Substitutions in a minibinder against a SprT-like domain

The starting design was a 67-residue, largely helical minibinder, modelled with its first and third helices against a SprT-like domain-containing protein from Planctomycetota and its loops reaching toward the target's strands.

Starting design: MTFMDKFLEAYDPNSHSSAQDRKMARIAKKAAKEGDEDAKEQLKAIRKYIRIKRENGEGDEDDDDVD

Target: MTWQQSKNKAVYKKSNSIKDTLFKPNKTTMMYAKRLLISADAAERQVLGQKLLNEISQSLSIPPPQLNVYDKRQNHSLKDGKLMKKTYGTYKAGNITINNKTAIRQTVVAPKTFLDTLIHEFMHHYDYEVLKLPSSLHTAGFYYRLGDIMKKLIR

Predicted starting complex, target first:
């Protein structure tokens, strides 16, 4: 077992040991989430999404990530005309990017999917900034924390 | 090779795609059938998330648009 493999196993175990978030919802965070649940426009989603992330981050005493919402289709790949992969959003070094159109049909991303994608990418930020993990893996713990914050946002 | 070894080998931290979610679920399912408790927990969490995404209207909508 290499040093890197041993370190990755430790990260996996730490991530799985934490099933809740430290996020404390308030009237403001629930209001922005509610507005996002009826949103469609990319510019509106960028404004409301950034405000939501700012409020969550302030509650957690961490720097907020930057959100960019583009009015274009999700990145994707095809093989023999069949959709093989699509990307809902990305997180890198405090920057979240979401494209507001579906990959193939190019319809506006559903509001529940948009909010889920936004918070999914924020959970990577949470893993780095709050949990101080050196990598943010899609562990069972990650999904449990995602469920926890979503439940708190849309009570 | 343990489930954790397979998970860490297959996982791409720069990919947040539907294909990766399904790949990880498949790896977890195989290991869970072999009795791995971490894989059972992983499978439970991934299946719940995939179900939620499908219920949100994102699931298979794009699959029908490909020529």
């Amino acid at each position: 077992m290499t040093w890197q493999q041993s370190k990755n196993k430790a990260v996996y175990k730490k991530s799985n040991s934490i099933k809740d978030t430290l996020f404390k919802p308030n009237k403001t965070t629930m209001m922005y989430a509610k507005r996002l649940l009826i949103s469609a426009d990319a510019a509106e989603r960028q404004v409301l999404g950034q405000k939501l992330l700012n409020e969550i981050s302030q509650s957690l005493s961490i720097p907020p990530p930057q959100l960019n919402v583009y009015d274009k289709r999700q990145n994707h790949s095809l093989k023999d005309g069949k959709l093989m992969k699509k990307t809902y959003g990305t997180y890198k070094a405090g920057n979240i990017t979401i494209n507001n159109k579906t990959a193939i049909r190019q319809t506006v991303v559903a509001p529940k999917t948009f909010l889920d994608t936004l918070i999914h990418e924020f959970m990577h930020h949470y893993d780095y900034e709050v949990l101080k993990l050196p990598s943010s893996l899609h562990t069972a713990g990650f999904y449990y924390r995602l469920g926890d914050i979503m439940k708190k946002l849309i009570r | 090779m343990t489930f954790m070894d397979k998970f860490l080998e297959a996982y791409d931290p720069n990919s947040h795609s539907s294909a990766q979610d399904r790949k990880m679920a498949r790896i977890a399912k195989k290991a869970a059938k072999e009795g791995d408790e971490d894989a059972k927990e992983q499978l439970k969490a991934i299946r719940k998330y995939i179900r939620i995404k499908r219920e949100n209207g994102e699931g298979d909508e794009d699959d029908d648009d490909v020529d």

Every structure and binding effect described here was predicted by computation, and none was measured.

The binder's first helix lay along target Asn8, Lys9, Tyr12 and Lys13, and the following loop passed target Leu137, His138 and Lys85. Its third helix crossed target Ala140, Tyr143 and Tyr144, with binder Tyr49 hydrogen bonding to target Asp116 and His120. Its acidic tail met target Lys86 and the loop from Ala103 to Arg105. Each trial made substitutions in the binder and was compared with the parent sequence, meaning the best design up to that point.

In the first trial, Met4Ala was predicted to boost binding. Methionine on the first helix had touched target Lys9, Tyr12 and Lys13, whereas alanine reached only Tyr12. However, binder Phe7 gained contact with target Leu137, and binder Leu8 with target Tyr12. The smaller side chain may have let the helix settle more favorably, despite hydrogen bonds lost elsewhere. Ala4 entered the parent sequence.

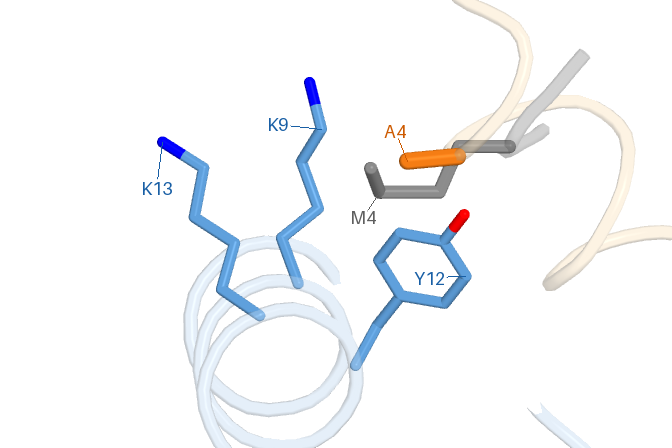
Met4Ala beside target Lys9, Tyr12 and Lys13, with the old side chain in gray, the new one in orange and target residues in blue. Throughout, dashed lines are the polar contacts of just the one model drawn; the text goes by what most predictions agree on, which may be fewer bonds.

The second trial combined Ala19Tyr, Asp21Tyr and Asp38Met, and was predicted to weaken binding greatly. On the binder's second helix, Ala19 had rested against target Lys85 and Asp21 had hydrogen bonded to target His138 and Tyr143. Asp38, on the third helix, had grazed target Tyr12. The variant could not be placed reliably, so crowding and lost hydrogen bonds remained only possible explanations.

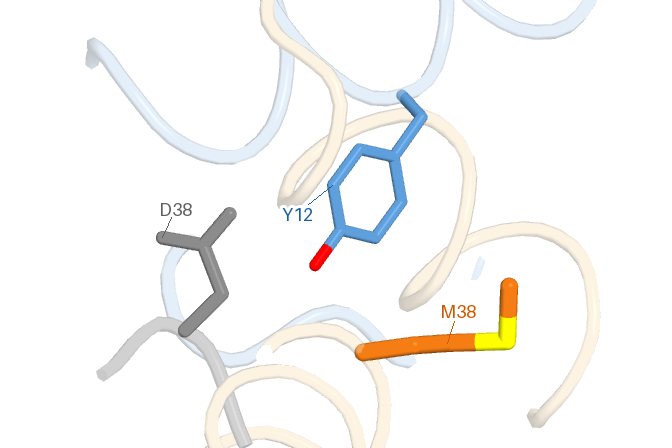
Asp38Met near target Tyr12, with the variant laid onto the earlier design's pose.

Leu8Trp, the third trial, was predicted to diminish binding. Leucine had lain against target Asn8, Lys9 and Tyr12. Tryptophan hydrogen bonded to Asn8 and exchanged the other contacts for Val11, Ser135 and Leu137, while binder Lys53 lost its salt bridge to target Asp116. The large ring may have shifted the binder at the expense of distant contacts.

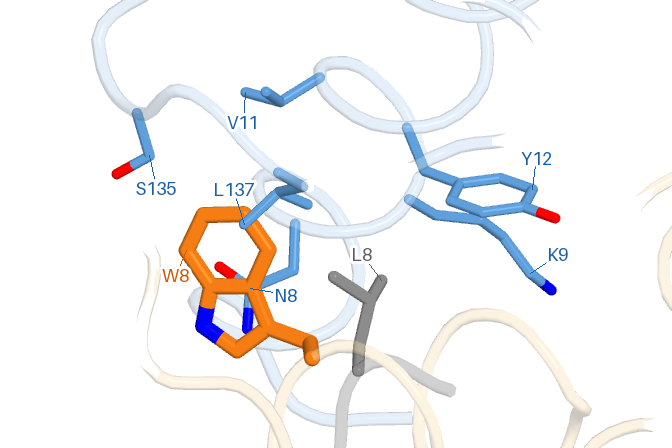
Leu8Trp among target Asn8, Lys9, Val11, Tyr12, Ser135 and Leu137.

Phe7Leu, Arg22Asn and Tyr49Asn together, in the fourth trial, were predicted to diminish binding sharply. Leu7 kept target Tyr12 but lost the ring's reach to Leu137, His138 and Thr139. Asn22 gave up a hydrogen bond to the backbone of target Met84, and Asn49 kept target Tyr143 while losing His120 and Leu146. The pose also moved. Every substitution shortened an interface side chain, and their effects could not be separated.

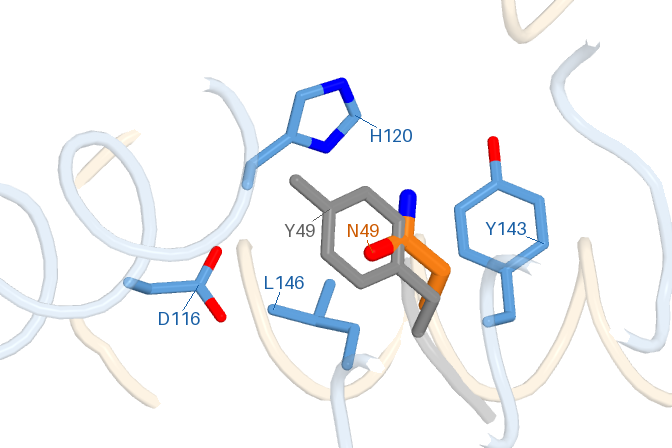
Tyr49Asn near target Asp116, His120, Tyr143 and Leu146.

The fifth trial paired Tyr49Arg with Glu58Asp and was predicted to strengthen binding. Arginine traded the hydrogen bond to target His120 for a salt bridge with Asp116, while still lying against Tyr143 and Leu146. That suited a site offering an acid beside nonpolar surface. In the tail loop, Glu58 had only brushed target Thr113, whereas Asp58 formed a salt bridge with target Lys86 and hydrogen bonded to Lys86 and Tyr88. Either substitution could have supplied the gain, and both were carried forward.

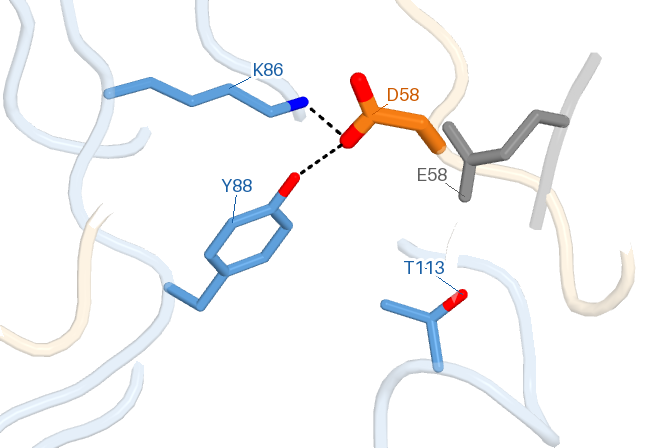
Glu58Asp near target Lys86, Tyr88 and Thr113.

A large drop in binding was predicted for Arg49Ile, the sixth trial. Isoleucine still touched target Tyr143, but lost Leu146 and the salt bridge to Asp116. Together with the tyrosine and asparagine variants, this suggested that the position needed length and a polar tip.

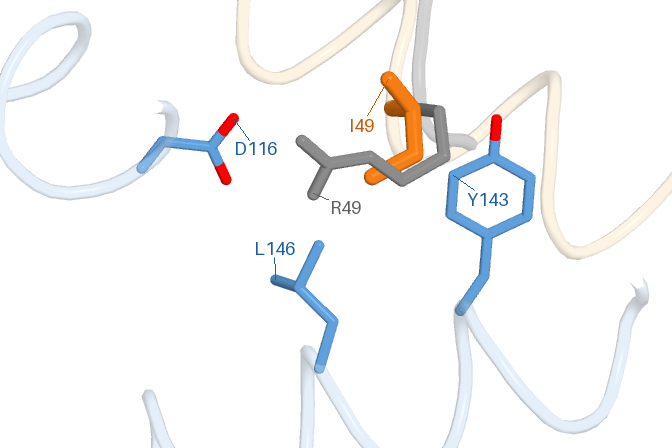
Arg49Ile beside target Asp116, Tyr143 and Leu146.

In the seventh trial, Glu41Tyr was predicted to weaken binding. The third-helix glutamate had hydrogen bonded to target Tyr144, and the ring instead lay against Ala140, Tyr143 and Tyr144. Neighboring binder Gln42 lost its hold on target Thr139 and the Ala140 backbone. The added nonpolar contact apparently did not repay these losses.

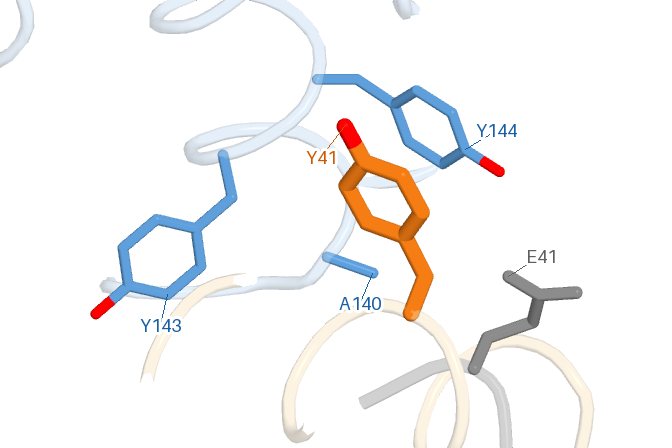
Glu41Tyr beside target Ala140, Tyr143 and Tyr144.

Tyr11Val, the eighth trial, was predicted to boost binding. This loop tyrosine had covered target Leu137 and His138 and hydrogen bonded to the backbones of Ser136 and His138, while valine made only glancing contact. The contacts did not explain the gain, although the ring was evidently dispensable. Val11 joined the parent sequence.

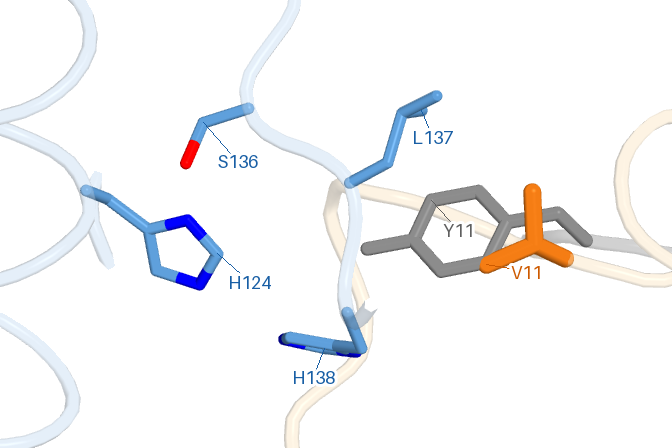
Tyr11Val near target His124, Ser136, Leu137 and His138.

The ninth trial, Ala45Arg with Asp60Asn, was predicted to weaken binding severely. Ala45 had sat against target Ala140 and Tyr143, and arginine left Ala140 to hydrogen bond with Tyr144. Asp60 had formed a salt bridge with target Lys86 and hydrogen bonds to the backbone of Ala103, Ile104 and Arg105. Neutral asparagine lost these and ended up skimming target Lys82 and Leu83. Losing this anchor was a plausible cause, but bulk at position 45 could also have contributed.

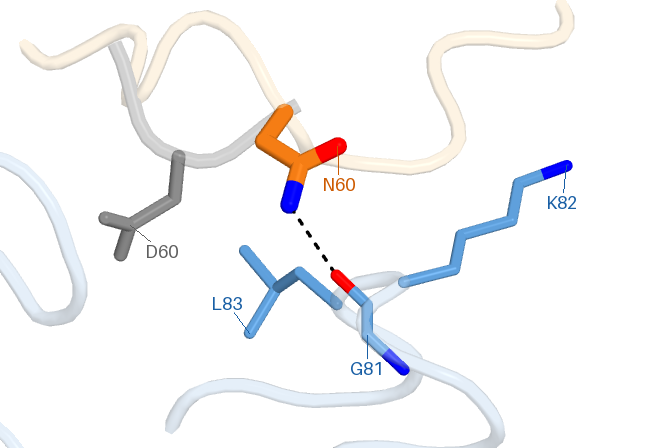
Asp60Asn near target Gly81, Lys82 and Leu83, with the old binder laid onto the new pose.

Leu8Ile and Asp67Glu, in the tenth trial, were predicted to diminish binding. Isoleucine touched target Asn8 and Lys9 just as leucine had, and the binder's last residue had no stable target contact in either form. The contacts left this result unexplained.

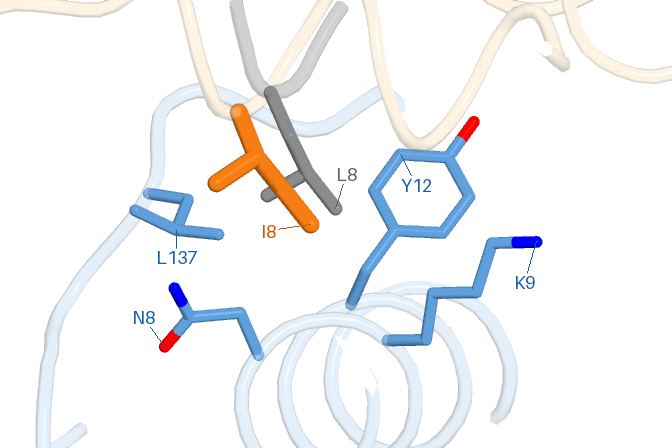
Leu8Ile near target Asn8, Lys9, Tyr12 and Leu137.

For Phe3Leu with Asp62His, the eleventh trial, weaker binding was predicted. Position 3 lost a faint contact with target Tyr12, and position 62, in the short fourth helix, stayed clear of the target. Binder Phe7 lost target Leu137 and His138, and binder Asp5 lost its salt bridge to target Lys9, suggesting an indirect effect on how the first helix sat.

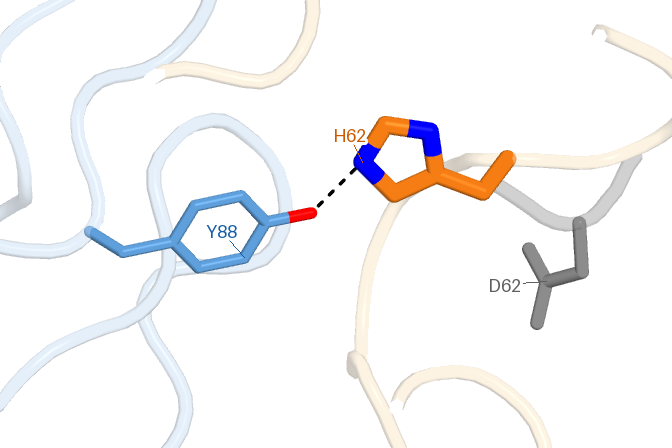
Asp62His and target Tyr88, with the old binder laid onto the new pose.

The twelfth trial combined Ala4Gly, Ser18Met and Val66Glu, and was predicted to diminish binding greatly. Ala4 had touched target Tyr12, Ser18 had hydrogen bonded to the backbone of target Lys86 and contacted Tyr88, and Val66 had grazed target Lys82. No dependable complex emerged. Glycine tends to loosen helices and methionine lacks serine's hydroxyl, but neither explanation was tested alone.

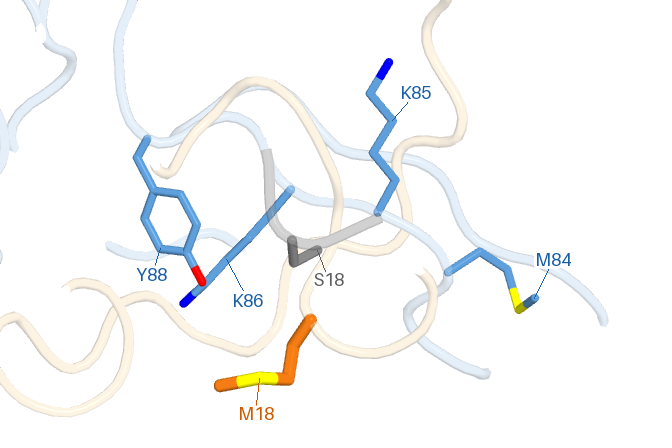
Ser18Met near target Met84, Lys85, Lys86 and Tyr88, with the variant laid onto the earlier design's pose.

Phe7Val, Lys53Arg and Asp62Gln, the thirteenth trial, were predicted to weaken binding substantially. Valine kept target Tyr12 but lost Leu137, His138 and Thr139, as leucine had. Arg53 touched target Tyr88 as lysine did, and Gln62 made no lasting contact. The missing ring was the likeliest cause, though it was not isolated.

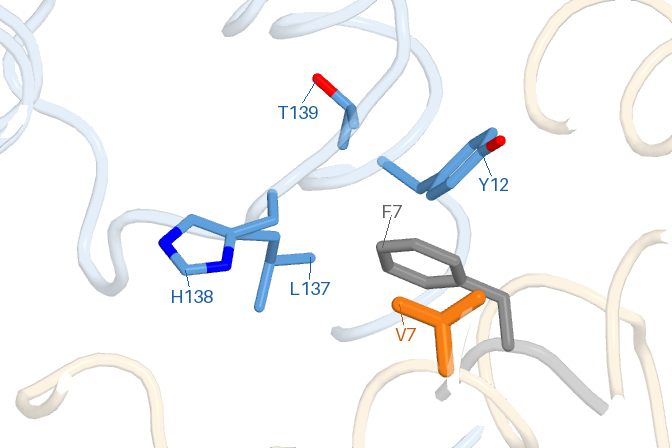
Phe7Val near target Tyr12, Leu137, His138 and Thr139.

In the fourteenth trial, Val11Leu with Arg49Ile was predicted to diminish binding. Leu11 made firmer contact with target Leu137, while Ile49 again lost target Asp116 and Leu146. The decline was milder than for Arg49Ile alone, but the parent sequence had changed, so leucine could not be credited with certainty.

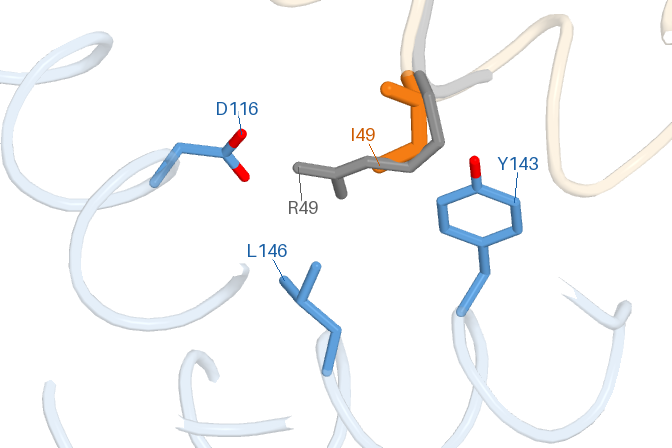
Arg49Ile next to target Asp116, Tyr143 and Leu146.

The fifteenth trial, Ser17Asp with Lys53Tyr, was predicted to weaken binding. Asp17 kept the loop's contact with target Lys85 and added Thr87, without forming a salt bridge. Tyr53 kept target Tyr88 and added Thr113 and a hydrogen bond to Asp116. These extra contacts did not account for the decline.

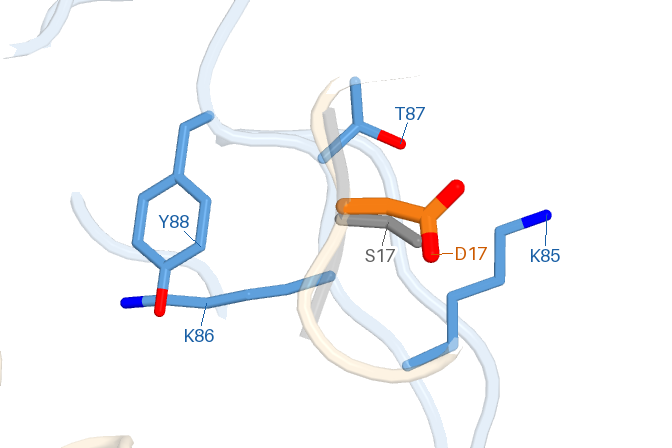
Ser17Asp beside target Lys85, Lys86, Thr87 and Tyr88.

Leu8Ile, Val11Asp and Gln42Asn, the sixteenth trial, were predicted to strengthen binding. Ile8 kept target Asn8 and exchanged Lys9 for Val11 and Leu137. Where valine had made little contact, Asp11 hydrogen bonded to the side chain and backbone of target His138. Asn42 retained target Thr139 and the bond to the His138 backbone, but swapped its bond to Ala140 for one to Tyr12. Short polar side chains seemed to suit this loop, although no substitution could take individual credit, and Leu8Ile had earlier been part of a losing pair. All three passed into the parent sequence.

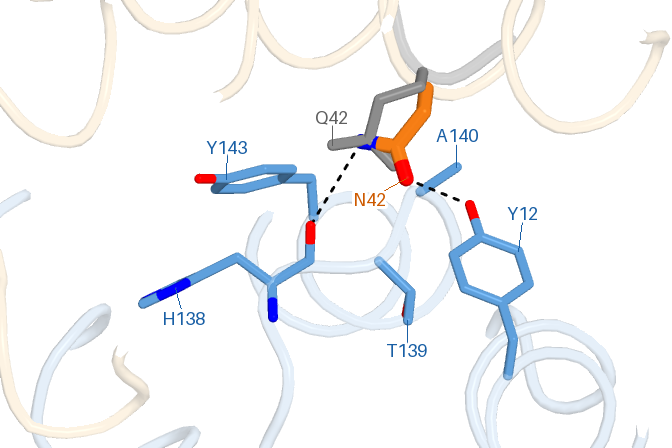
Gln42Asn among target Tyr12, His138, Thr139, Ala140 and Tyr143.

Ser17Phe, the seventeenth trial, was predicted to diminish binding. Like serine, the ring touched only target Lys85, while binder His16 lost target Thr117 and binder Ala19 lost Lys85. As with aspartate, a larger side chain may have disturbed the loop's fit.

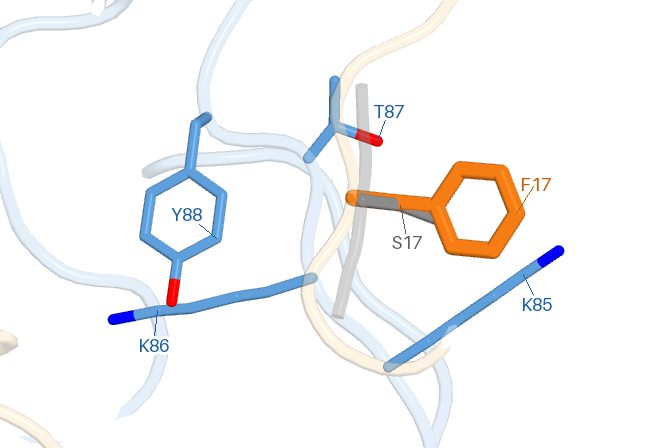
Ser17Phe beside target Lys85, Lys86, Thr87 and Tyr88.

In the eighteenth trial, Asp60Glu was predicted to leave binding essentially unchanged. Glutamate preserved the salt bridge to target Lys86 and the backbone hydrogen bonds from Ala103 to Arg105. It added target Thr102, while binder Asp58 lost its salt bridge to Lys86. Charge appeared to matter more than length here, and the parent sequence kept aspartate.

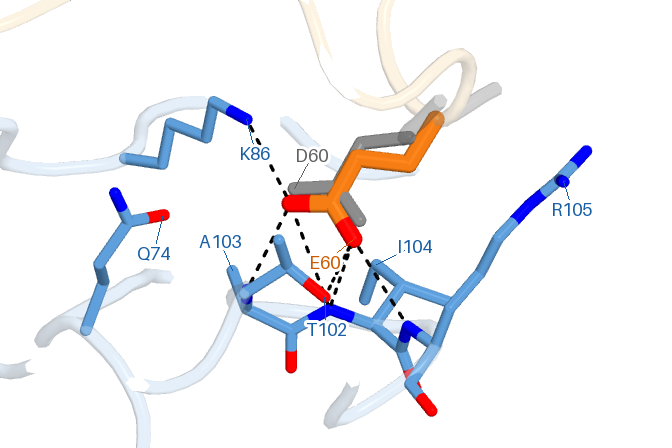
Asp60Glu near target Gln74, Lys86, Thr102, Ala103, Ile104 and Arg105.

Phe7Gln, the nineteenth trial, was predicted to weaken binding. Glutamine still touched target Tyr12 and Leu137 and hydrogen bonded to the His138 backbone, but no longer lay against His138 or Thr139. Like leucine and valine, it covered less of this patch than the ring did, which probably explained the loss.

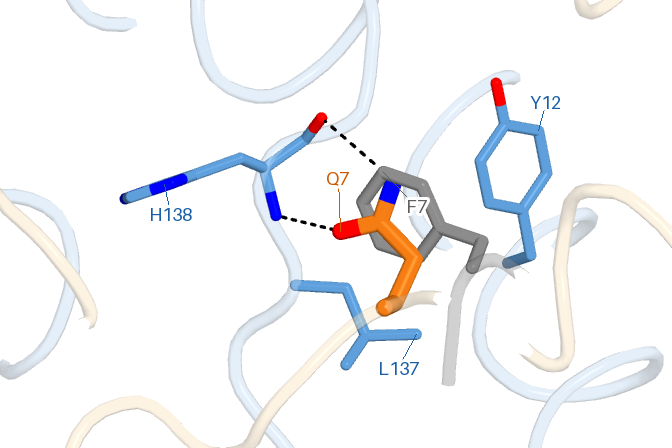
Phe7Gln near target Tyr12, Leu137 and His138, with the old binder laid onto the new pose.

The best design overall came from the sixteenth trial and differed from the start by Met4Ala, Leu8Ile, Tyr11Asp, Gln42Asn, Tyr49Arg and Glu58Asp. It was predicted to bind far more strongly than the starting design, and its interface was modelled with confidence.

Final design: MTFADKFIEADDPNSHSSAQDRKMARIAKKAAKEGDEDAKENLKAIRKRIRIKRENGDGDEDDDDVD

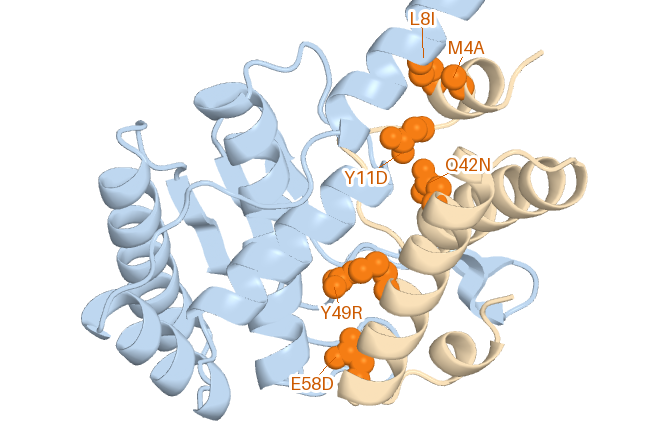
The whole final complex, with the target in pale blue, the binder in pale orange and side chains that differ from the start as orange spheres.

For this target, the predictions favored an aromatic ring at binder position 7, bridging target Tyr12 and the Leu137 to Thr139 loop, and a long, polar-tipped side chain such as arginine at 49, reaching target Asp116 across Tyr143 and Leu146. They favored alanine over methionine at 4, serine at 17 and glutamate over tyrosine at 41. Either acid served at 60, facing target Lys86 and the Ala103 to Arg105 backbone. With support only from combined substitutions, they also favored Asp58 beside target Lys86, and Asp11 and Asn42 around target His138, accompanied by Ile8.

The predictions argued against shortening positions 7 or 49 and, less certainly, against removing the charge at 60 or enlarging Ala45. They also disfavored large rings at 8, 11, 17 and 41, where touching more of the target did not translate into stronger predicted binding.